# Design review: a minibinder against a DUF4304 domain-containing protein

The starting design was a helical minibinder of 71 residues: QYTDEEEEELFEEEMIAFQLIEDASEKDLSGEEAEAILYRIKAMGLSAAGRKRVMKMLRRNSKRLRKIFRQ

Its target was a DUF4304 domain-containing protein from Devosiaceae: MTIPDALQTYVQRGIFKSFNAQPDQRKFDFVWLNRKRMHVHWNAGRNAIVFKDVLHNIPARSRHYREVRAYLKGRTSPDLPAHRRVDPDLFDLVCENHKSVVSVGLRLKSGSQGAAVRRLTALVHELFIYHHDRWPEYMYENFGSPLE

Structure prediction before any mutation:
């Protein structure tokens, strides 16, 4: 299963809305978490899939960003269920902060493209749940989430 | 208790439930509309853990949905 085909399974399930793919099948956008338009880049040369700019207004030198990186690193733990775990034998985590905007992705080692999409989608979903629990005021201010 | 494939499907149902709650939280729903959403979520094949996460999401996003869901 290719990157585009795997993303389409979420469109078919009604999870991703307003889905677009660029003609070269390397860039995609759709509406998902908190009604945000997500931008996904497939870099075949780097063998990496990245959700670009998923969290904004998080300075690289902040406790918030340190906790985000720690949270993501913890998602490799063998104690997690397989469907929620980023297996480090299959993937490397990608976490980038450019001008206080965070991107999250996976570089494929021995993992398949279909598995990469499923694990990364699960990771981003869990990352947003984590933020609703840990950073509710940030989510209110930046994503319009209710505090209560 | 569940195979890896079954766990994946239950997780996808959780993601659908979250999307329904987010969509509903932006609307000024009638009582009938709110109950229809609740019925749909209750009918979904969620795991026990998934249901707990969905309930937590409901608590945050809509007083009306949360109140009806607990009844």
């Amino acid at each position: 299963m290719t990157i585009p085909d795997a993303l389409q399974t979420y469109v078919q399930r009604g999870i991703f809305k307003s889905f677009n793919a660029q003609p070269d099948q390397r860039k995609f956008d759709f509406v998902w978490l908190n009604r945000k338009r997500m931008h996904v880049h497939w870099n075949a040369g780097r063998n990496a899939i990245v959700f670009k700019d998923v969290l904004h207004n998080i300075p690289a030198r902040s406790r918030h960003y340190r906790e985000v990186r720690a949270y993501l690193k913890g998602r490799t733990s063998p104690d997690l269920p397989a469907h929620r775990r980023v297996d480090p034998d299959l993937f490397d985590l990608v976490c980038e902060n450019h001008k206080s905007v965070v991107s999250v992705g996976l570089r494929l080692k021995s993992g398949s493209q279909g598995a990469a999409v499923r694990r990364l989608t699960a990771l981003v979903h869990e990352l947003f749940i984590y933020h609703h629990d840990r950073w509710p005021e940030y989510m209110y201010e930046n994503f319009g989430s209710p505090l209560e | 208790q569940y195979t890896d494939e079954e766990e994946e499907e239950l997780f996808e149902e959780e993601m659908i439930a979250f999307q329904l709650i987010e969509d509903a939280s932006e609307k000024d729903l009638s009582g009938e509309e709110a109950e229809a959403i609740l019925y749909r979520i209750k009918a979904m094949g969620l795991s026990a853990a998934g249901r707990k996460r969905v309930m937590k999401m409901l608590r945050r996003n809509s007083k009306r949905l949360r109140k009806i869901f607990r009844q």

The binder laid helix 1 across the target, with Phe11, Met15, Ile16 and Phe18 covering a patch that included target Tyr10, Ile15, Ala122, His125 and Ile129. Around them, acidic binder side chains paired with target Arg13, Lys17, Arg35, Arg84 and Arg119. Binder helix 3 lay alongside, reaching target His132 and Asp133.

All structures and binding outcomes here were computed, not measured in the lab. Each candidate was made from the best design so far, called the baseline, and compared with it.

## E8K+R60K

Binder Glu8 formed a salt bridge with target Arg119, while binder Arg60 rested on target His132 and paired with Asp133. Changing both to lysine brought a decline in predicted binding, and the candidate was dropped. Lys8 lay against target Arg118, and Lys60 reached the target's His132 backbone and Glu148. The lost salt bridges, or a positive charge placed among target arginines, may have been responsible, but neither mutation was isolated.

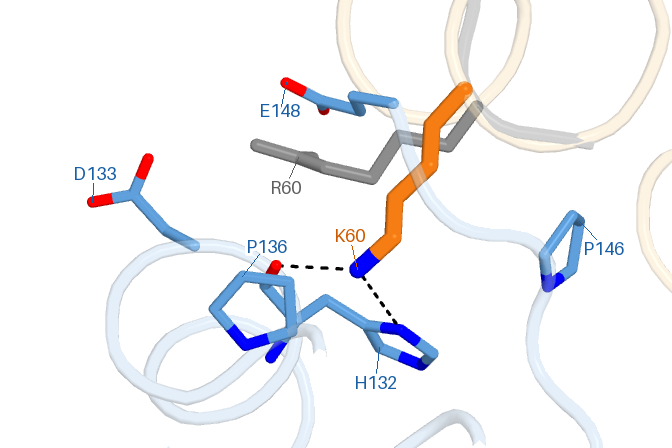
R60K near target His132, Asp133 and Glu148, with the old side chain gray, the new one orange and target residues blue. Only one of the repeated predictions is pictured each time, with dashes for its possible hydrogen bonds; a bond that most other predictions lack is treated as absent in the text.

## E8L+F18Y

This candidate put leucine at binder Glu8, the partner of target Arg119, and added a hydroxyl to binder Phe18, which touched target His125 and Ile129. Recognition of the target was predicted to continue largely unaltered, so the baseline stayed. Tyr18 kept the same neighbors and Leu8 met target Arg118. A new salt bridge from binder Glu5 to that arginine may have offset the one lost.

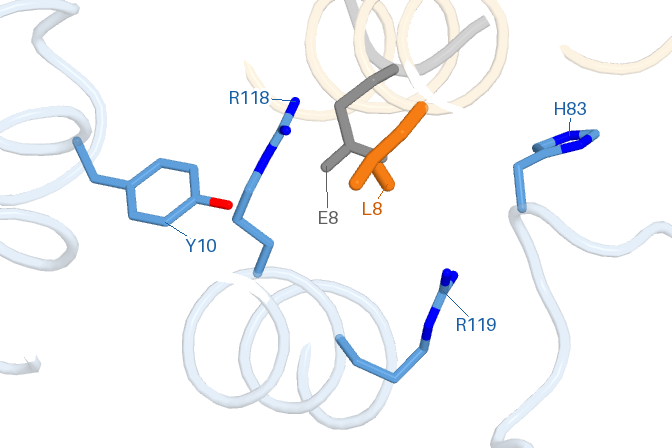
E8L beside target Arg118 and Arg119.

## E12P

Binder Glu12, in helix 1, paired with target Arg13. Proline was modeled in its place, and it appeared to impair binding severely. The candidate could not be placed reliably on the target and was discarded. Proline lacks the backbone amide hydrogen that a helix needs, so it probably distorted the main binding helix.

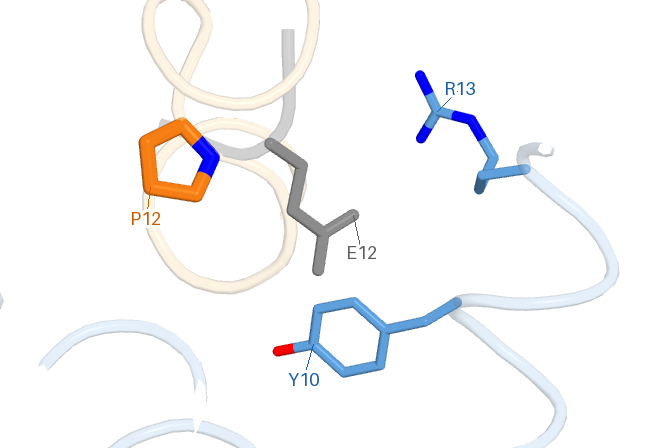
E12P with target Tyr10 and Arg13.

## F11N+R66Y

Asparagine replaced binder Phe11, which sat among target His83, Arg84, Ala122 and His125, and tyrosine replaced binder Arg66, which had no lasting target contact. Predicted engagement fell far below the baseline, and no dependable binding arrangement emerged. Putting a small polar group in a hydrophobic residue's place was the likelier cause, although an effect of Tyr66 in helix 4 could not be excluded.

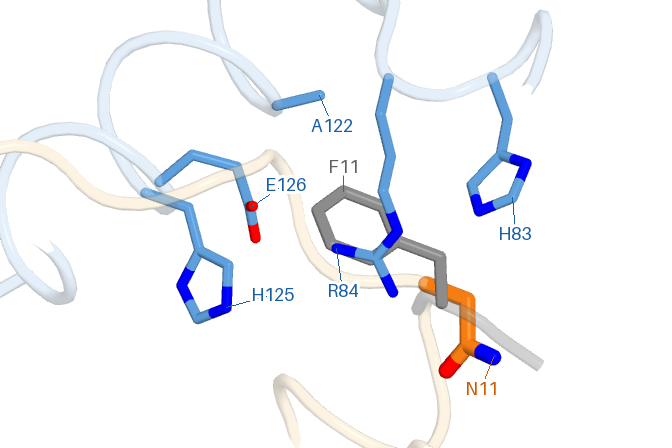
F11N laid onto the earlier design's pose, among target His83, Arg84, Ala122 and His125.

## M15K+E26N

Binder Met15 nestled against target Tyr10, Ile15 and His125, and binder Glu26 paired with target Arg35. The candidate carrying Lys15 and Asn26 was predicted to bind much worse, and its position on the target was uncertain. Burying a charge among largely nonpolar neighbors plausibly cost the most, though the two mutations were not separated here.

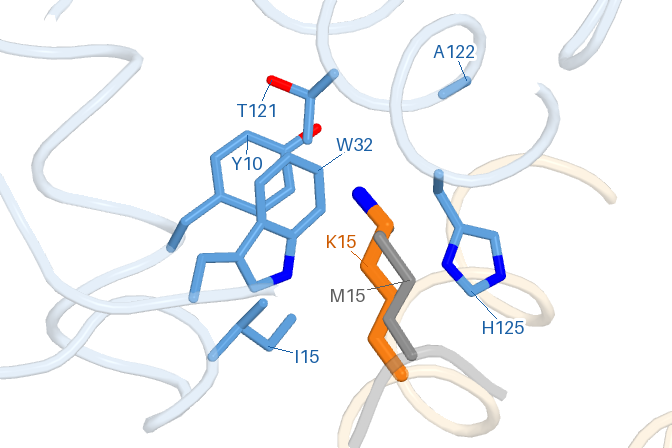
M15K superimposed on the earlier design's pose, with target Tyr10, Ile15, Trp32 and His125.

## E12F+R53Q

Binder Glu12, paired with target Arg13, became phenylalanine, and binder Arg53, near the like-charged target Arg84, became glutamine. The computed result was near parity with the baseline, and neither mutation was kept. Phe12 spread over target Tyr10, Arg13 and Ile15, while Gln53 only grazed target Ile129. Binder Glu13 also lost its salt bridge to target Arg13, so new packing may have balanced lost charge pairing.

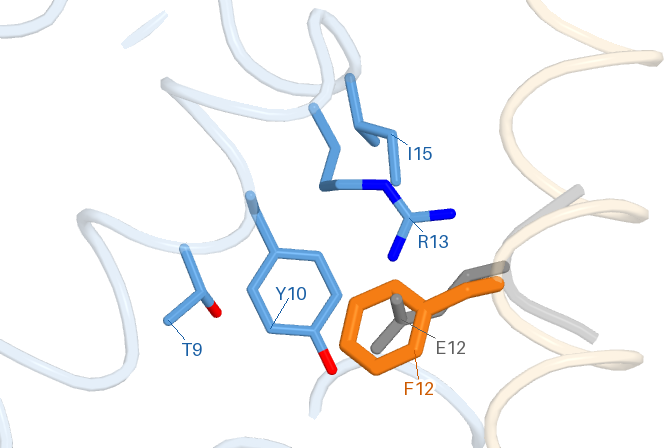
E12F next to target Tyr10, Arg13 and Ile15.

## R59K

Binder Arg59, in helix 3, only brushed target Glu148. Introducing lysine gave no appreciable shift in predicted binding, and the baseline stood. Lys59 made no persistent target contact, as seemed reasonable for a swap that preserved charge at the edge of the interface.

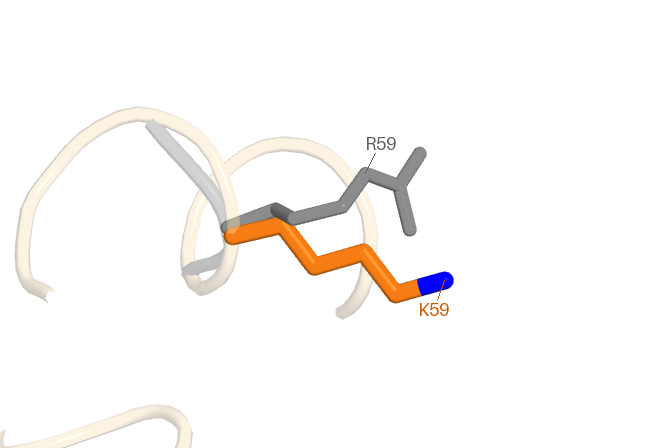
R59K, with no target residue near enough to draw.

## R53D

Aspartate reversed the charge of binder Arg53, which lay close to target Arg84. Recognition of the target was predicted to deteriorate, so arginine stayed. Asp53 did form a salt bridge with Arg84 and touched target Ile129, but it also came near target Glu126. In this patch of mixed charge, the mutation may simply have exchanged one repulsion for a more costly one.

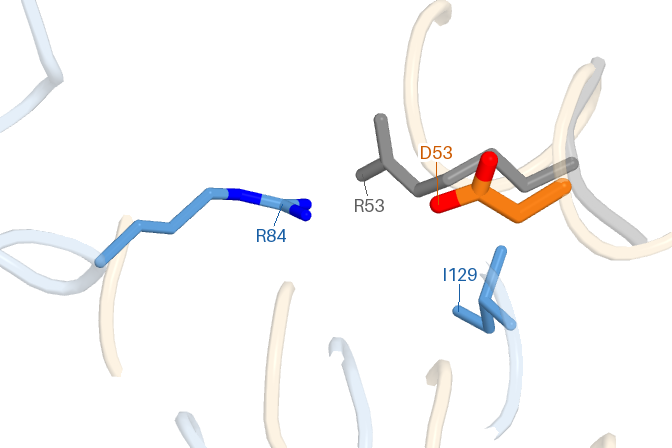
R53D with target Arg84 and Ile129.

## A49I

Binder Ala49, in helix 3, had no regular contact with the target. The larger isoleucine was modeled there and appeared to enhance binding, making this candidate the baseline. Ile49 did not engage the target either, although binder Gln19 now touched target Ile15. The contacts did not clearly explain the gain; firmer packing within the binder was one possibility.

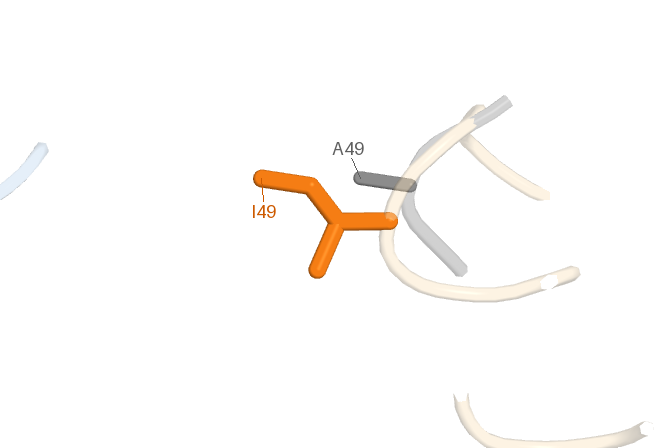
A49I, with no target residue within drawing distance.

## F11A

Alanine removed the ring of binder Phe11 from its seat among target His83, Arg84, Ala122 and His125. Predicted engagement was reduced relative to the new baseline, and the mutation was set aside. Ala11 scarcely reached His83 and Arg84. Made alone, this change suggested that the site needed more nonpolar bulk than a methyl group.

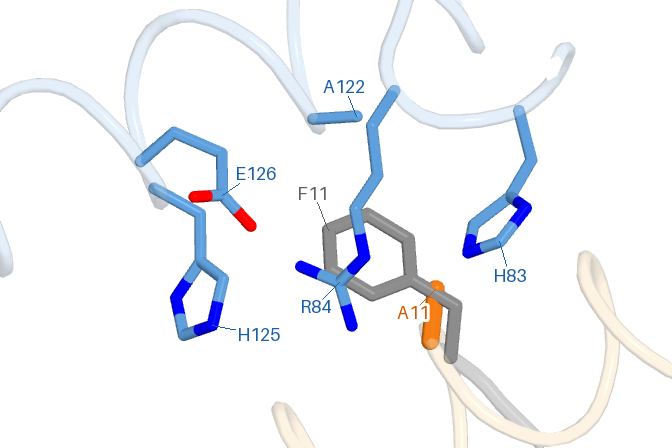
F11A among target His83, Arg84, Ala122 and His125.

## K56Q

In this baseline, binder Lys56 made only marginal contact with target Asp133. The glutamine candidate was predicted to bind about as well and was not adopted. Gln56 had no consistent target partner, and binder Glu8 lost contact with target His83. The charge at position 56 apparently contributed little in this setting.

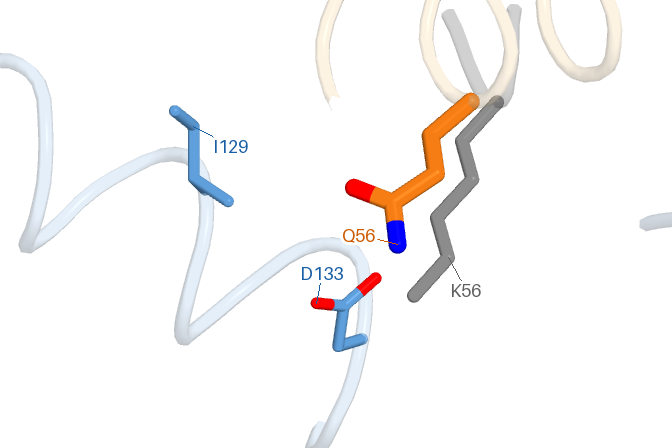
K56Q near target Ile129 and Asp133.

## F11L+M15L

Leucine replaced both binder Phe11, which touched target His83, Arg84, Ala122 and His125, and binder Met15, which touched target Tyr10, Ile15 and His125. The result was a predicted gain in binding, and both mutations joined A49I in the baseline. Leu15 kept methionine's neighbors, whereas Leu11 retained only Ala122. Leucine favors helices and is less flexible than methionine, so a steadier helix or neater fit may have outweighed the lost contacts. Neither mutation could be credited alone.

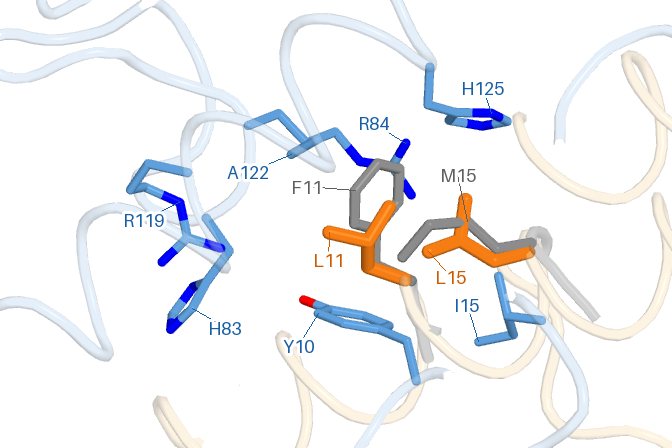
F11L+M15L with target Tyr10, Ile15, Ala122 and His125.

## K67Q

Binder Lys67, in helix 4, had no sustained contact with the target. Introducing glutamine left predicted binding essentially level, and the baseline was retained. Gln67 also stayed clear of the interface, which probably explained why its loss of charge mattered little.

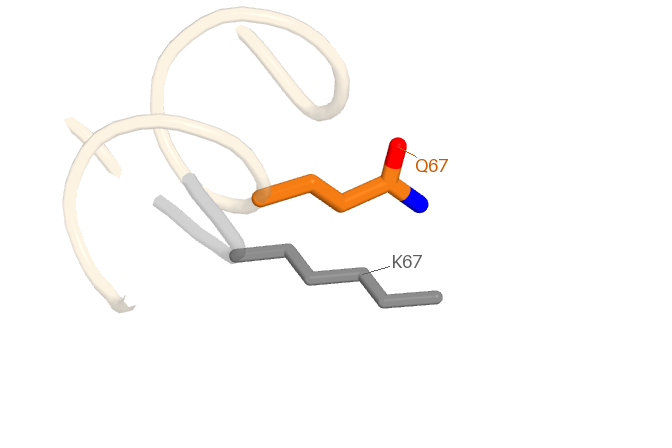
K67Q, with no target residue close enough to show.

## E7Q+E22D

Binder Glu7 hydrogen-bonded to target His83, and binder Glu22 to the backbone of target Asn34. With glutamine and aspartate in their respective places, recognition was expected to continue much as before, and neither was carried forward. Both hydrogen bonds survived, which likely accounted for the tolerance. Asp22 added a backbone hydrogen bond with target Arg35, and binder Met57 and Arg60 gained contacts with target His132 and Asp133, without evident benefit.

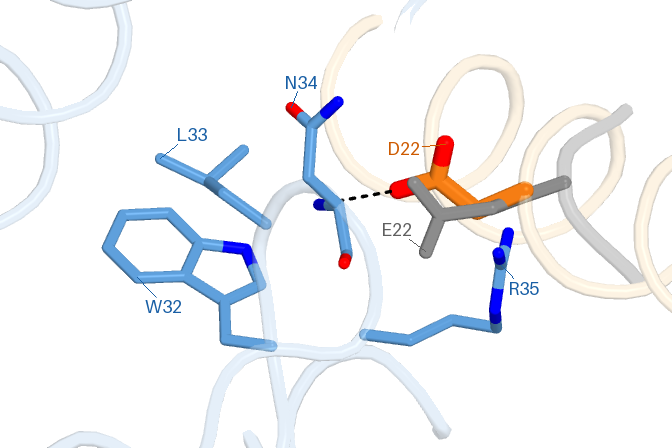
E22D beside target Asn34 and Arg35.

## D4I

Binder Asp4, early in helix 1, had no stable target partner. Isoleucine was modeled there and appeared to leave binding about the same, so the baseline held. Ile4 only skimmed target Ala82, probably burying too little surface to matter.

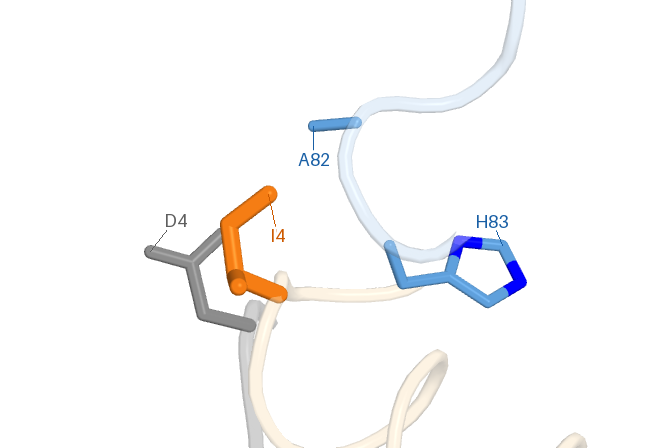
D4I near target Ala82 and His83.

## E14M+Q19A

Binder Glu14 paired with target Arg84 and hydrogen-bonded to His125, despite lying near target Glu126, while binder Gln19 leaned on target Ile15. They became methionine and alanine, respectively. Predicted engagement dropped sharply, and the candidate found no trustworthy placement. Methionine could not reproduce the polar bonds of Glu14, a plausible cause, but trimming Gln19 may also have contributed.

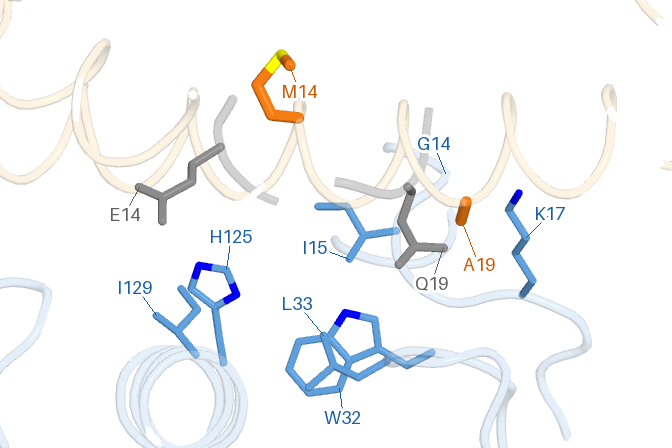
E14M+Q19A laid onto the earlier design's pose, with target Ile15, Lys17, His125 and Ile129.

## L11F+E26Y

Binder Leu11, against target Ala122, reverted to phenylalanine, and binder Glu26, paired with target Arg35, became tyrosine. This candidate was predicted to bind worse and was not kept. Phe11 regained target His83, Arg84 and His125, while Tyr26 lay against Arg35 without a salt bridge. Either ring might have fitted less well, and the broader contact at position 11 did not secure a gain.

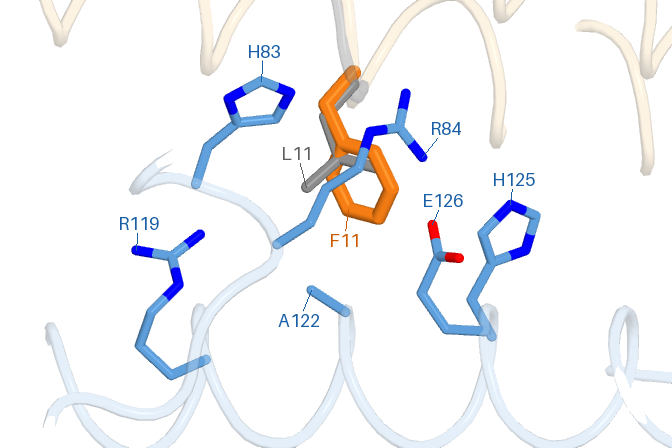
L11F among target His83, Arg84, Ala122 and His125.

## L11K

Lysine next replaced binder Leu11 at its contact with target Ala122. The computed result was a loss of binding relative to the baseline, so leucine remained. Lys11 touched target His83, Ala122 and His125, hydrogen-bonded to His125 and paired with target Glu126, but binder Glu14 lost its own hydrogen bond to His125. That loss and the cost of partly burying a charge probably outweighed the new bonds.

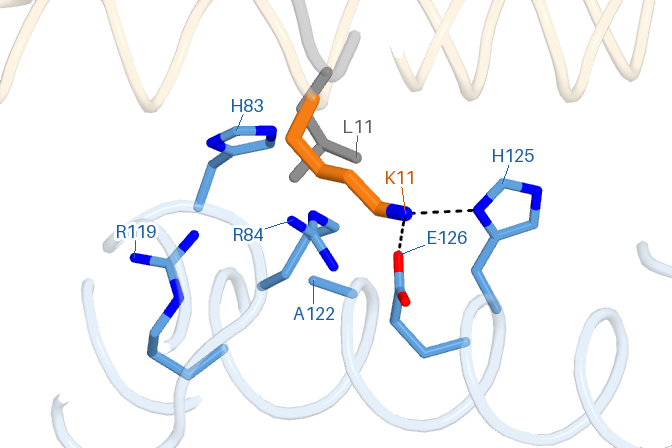
L11K with target Ala122, His125 and Glu126.

## E26A

Binder Glu26 lay against target Arg35 and formed a salt bridge with it. Introducing alanine produced no clear shift in predicted binding, and the baseline was unchanged. Ala26 still touched Arg35, so the salt bridge seemed dispensable. This pointed toward M15K and L11F as the costly mutations in their earlier pairs, without proving asparagine or tyrosine harmless at position 26.

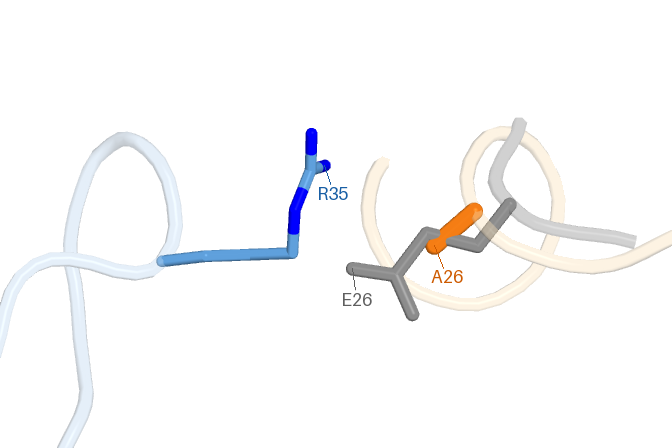
E26A beside target Arg35.

## The final design and what the target wanted

The best design overall carried F11L+M15L+A49I: QYTDEEEEELLEEELIAFQLIEDASEKDLSGEEAEAILYRIKAMGLSAIGRKRVMKMLRRNSKRLRKIFRQ

It was predicted to bind far better than the start, and its interface was modeled with confidence.

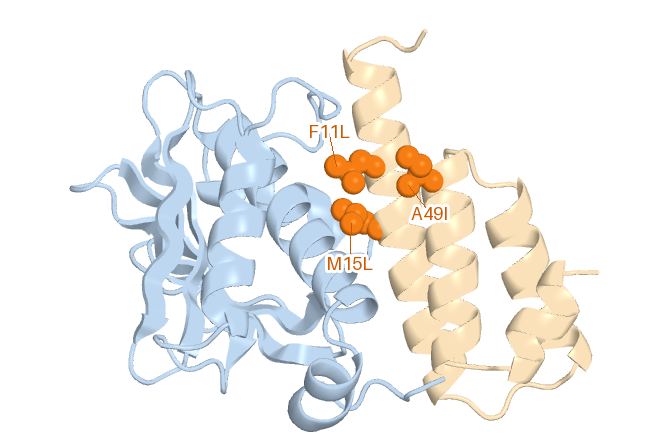
The whole final complex, with the target pale blue, the binder pale orange and the side chains changed by F11L+M15L+A49I as orange spheres.

The predictions favored an unbroken helix 1 with a nonpolar center: binder position 11 against target Ala122, and position 15 against target Tyr10, Ile15 and His125. Leucine at both did best, with binder Ile16 and Phe18 extending the patch. They also favored keeping binder Glu14, bonded to target Arg84 and His125, together with binder Gln19, although those two were only changed as a pair. Away from the interface, isoleucine was preferred to alanine at binder position 49.

The rim was more forgiving. Acidic binder residues complemented the target's arginines, yet candidates lacking the salt bridge at position 8, 12 or 26 could match the baseline. The mutations tried at binder positions 4, 7, 18, 22, 56, 59 and 67 also made little predicted difference.

The predictions argued against proline within helix 1, alanine or lysine at position 11, and aspartate at position 53 near target Glu126. Less certainly, because each came with another mutation, they disfavored asparagine at 11 and lysine at 8, 15 or 60. Above all, they favored medium-sized nonpolar side chains at the center of the site, even over a charged residue that made additional bonds there.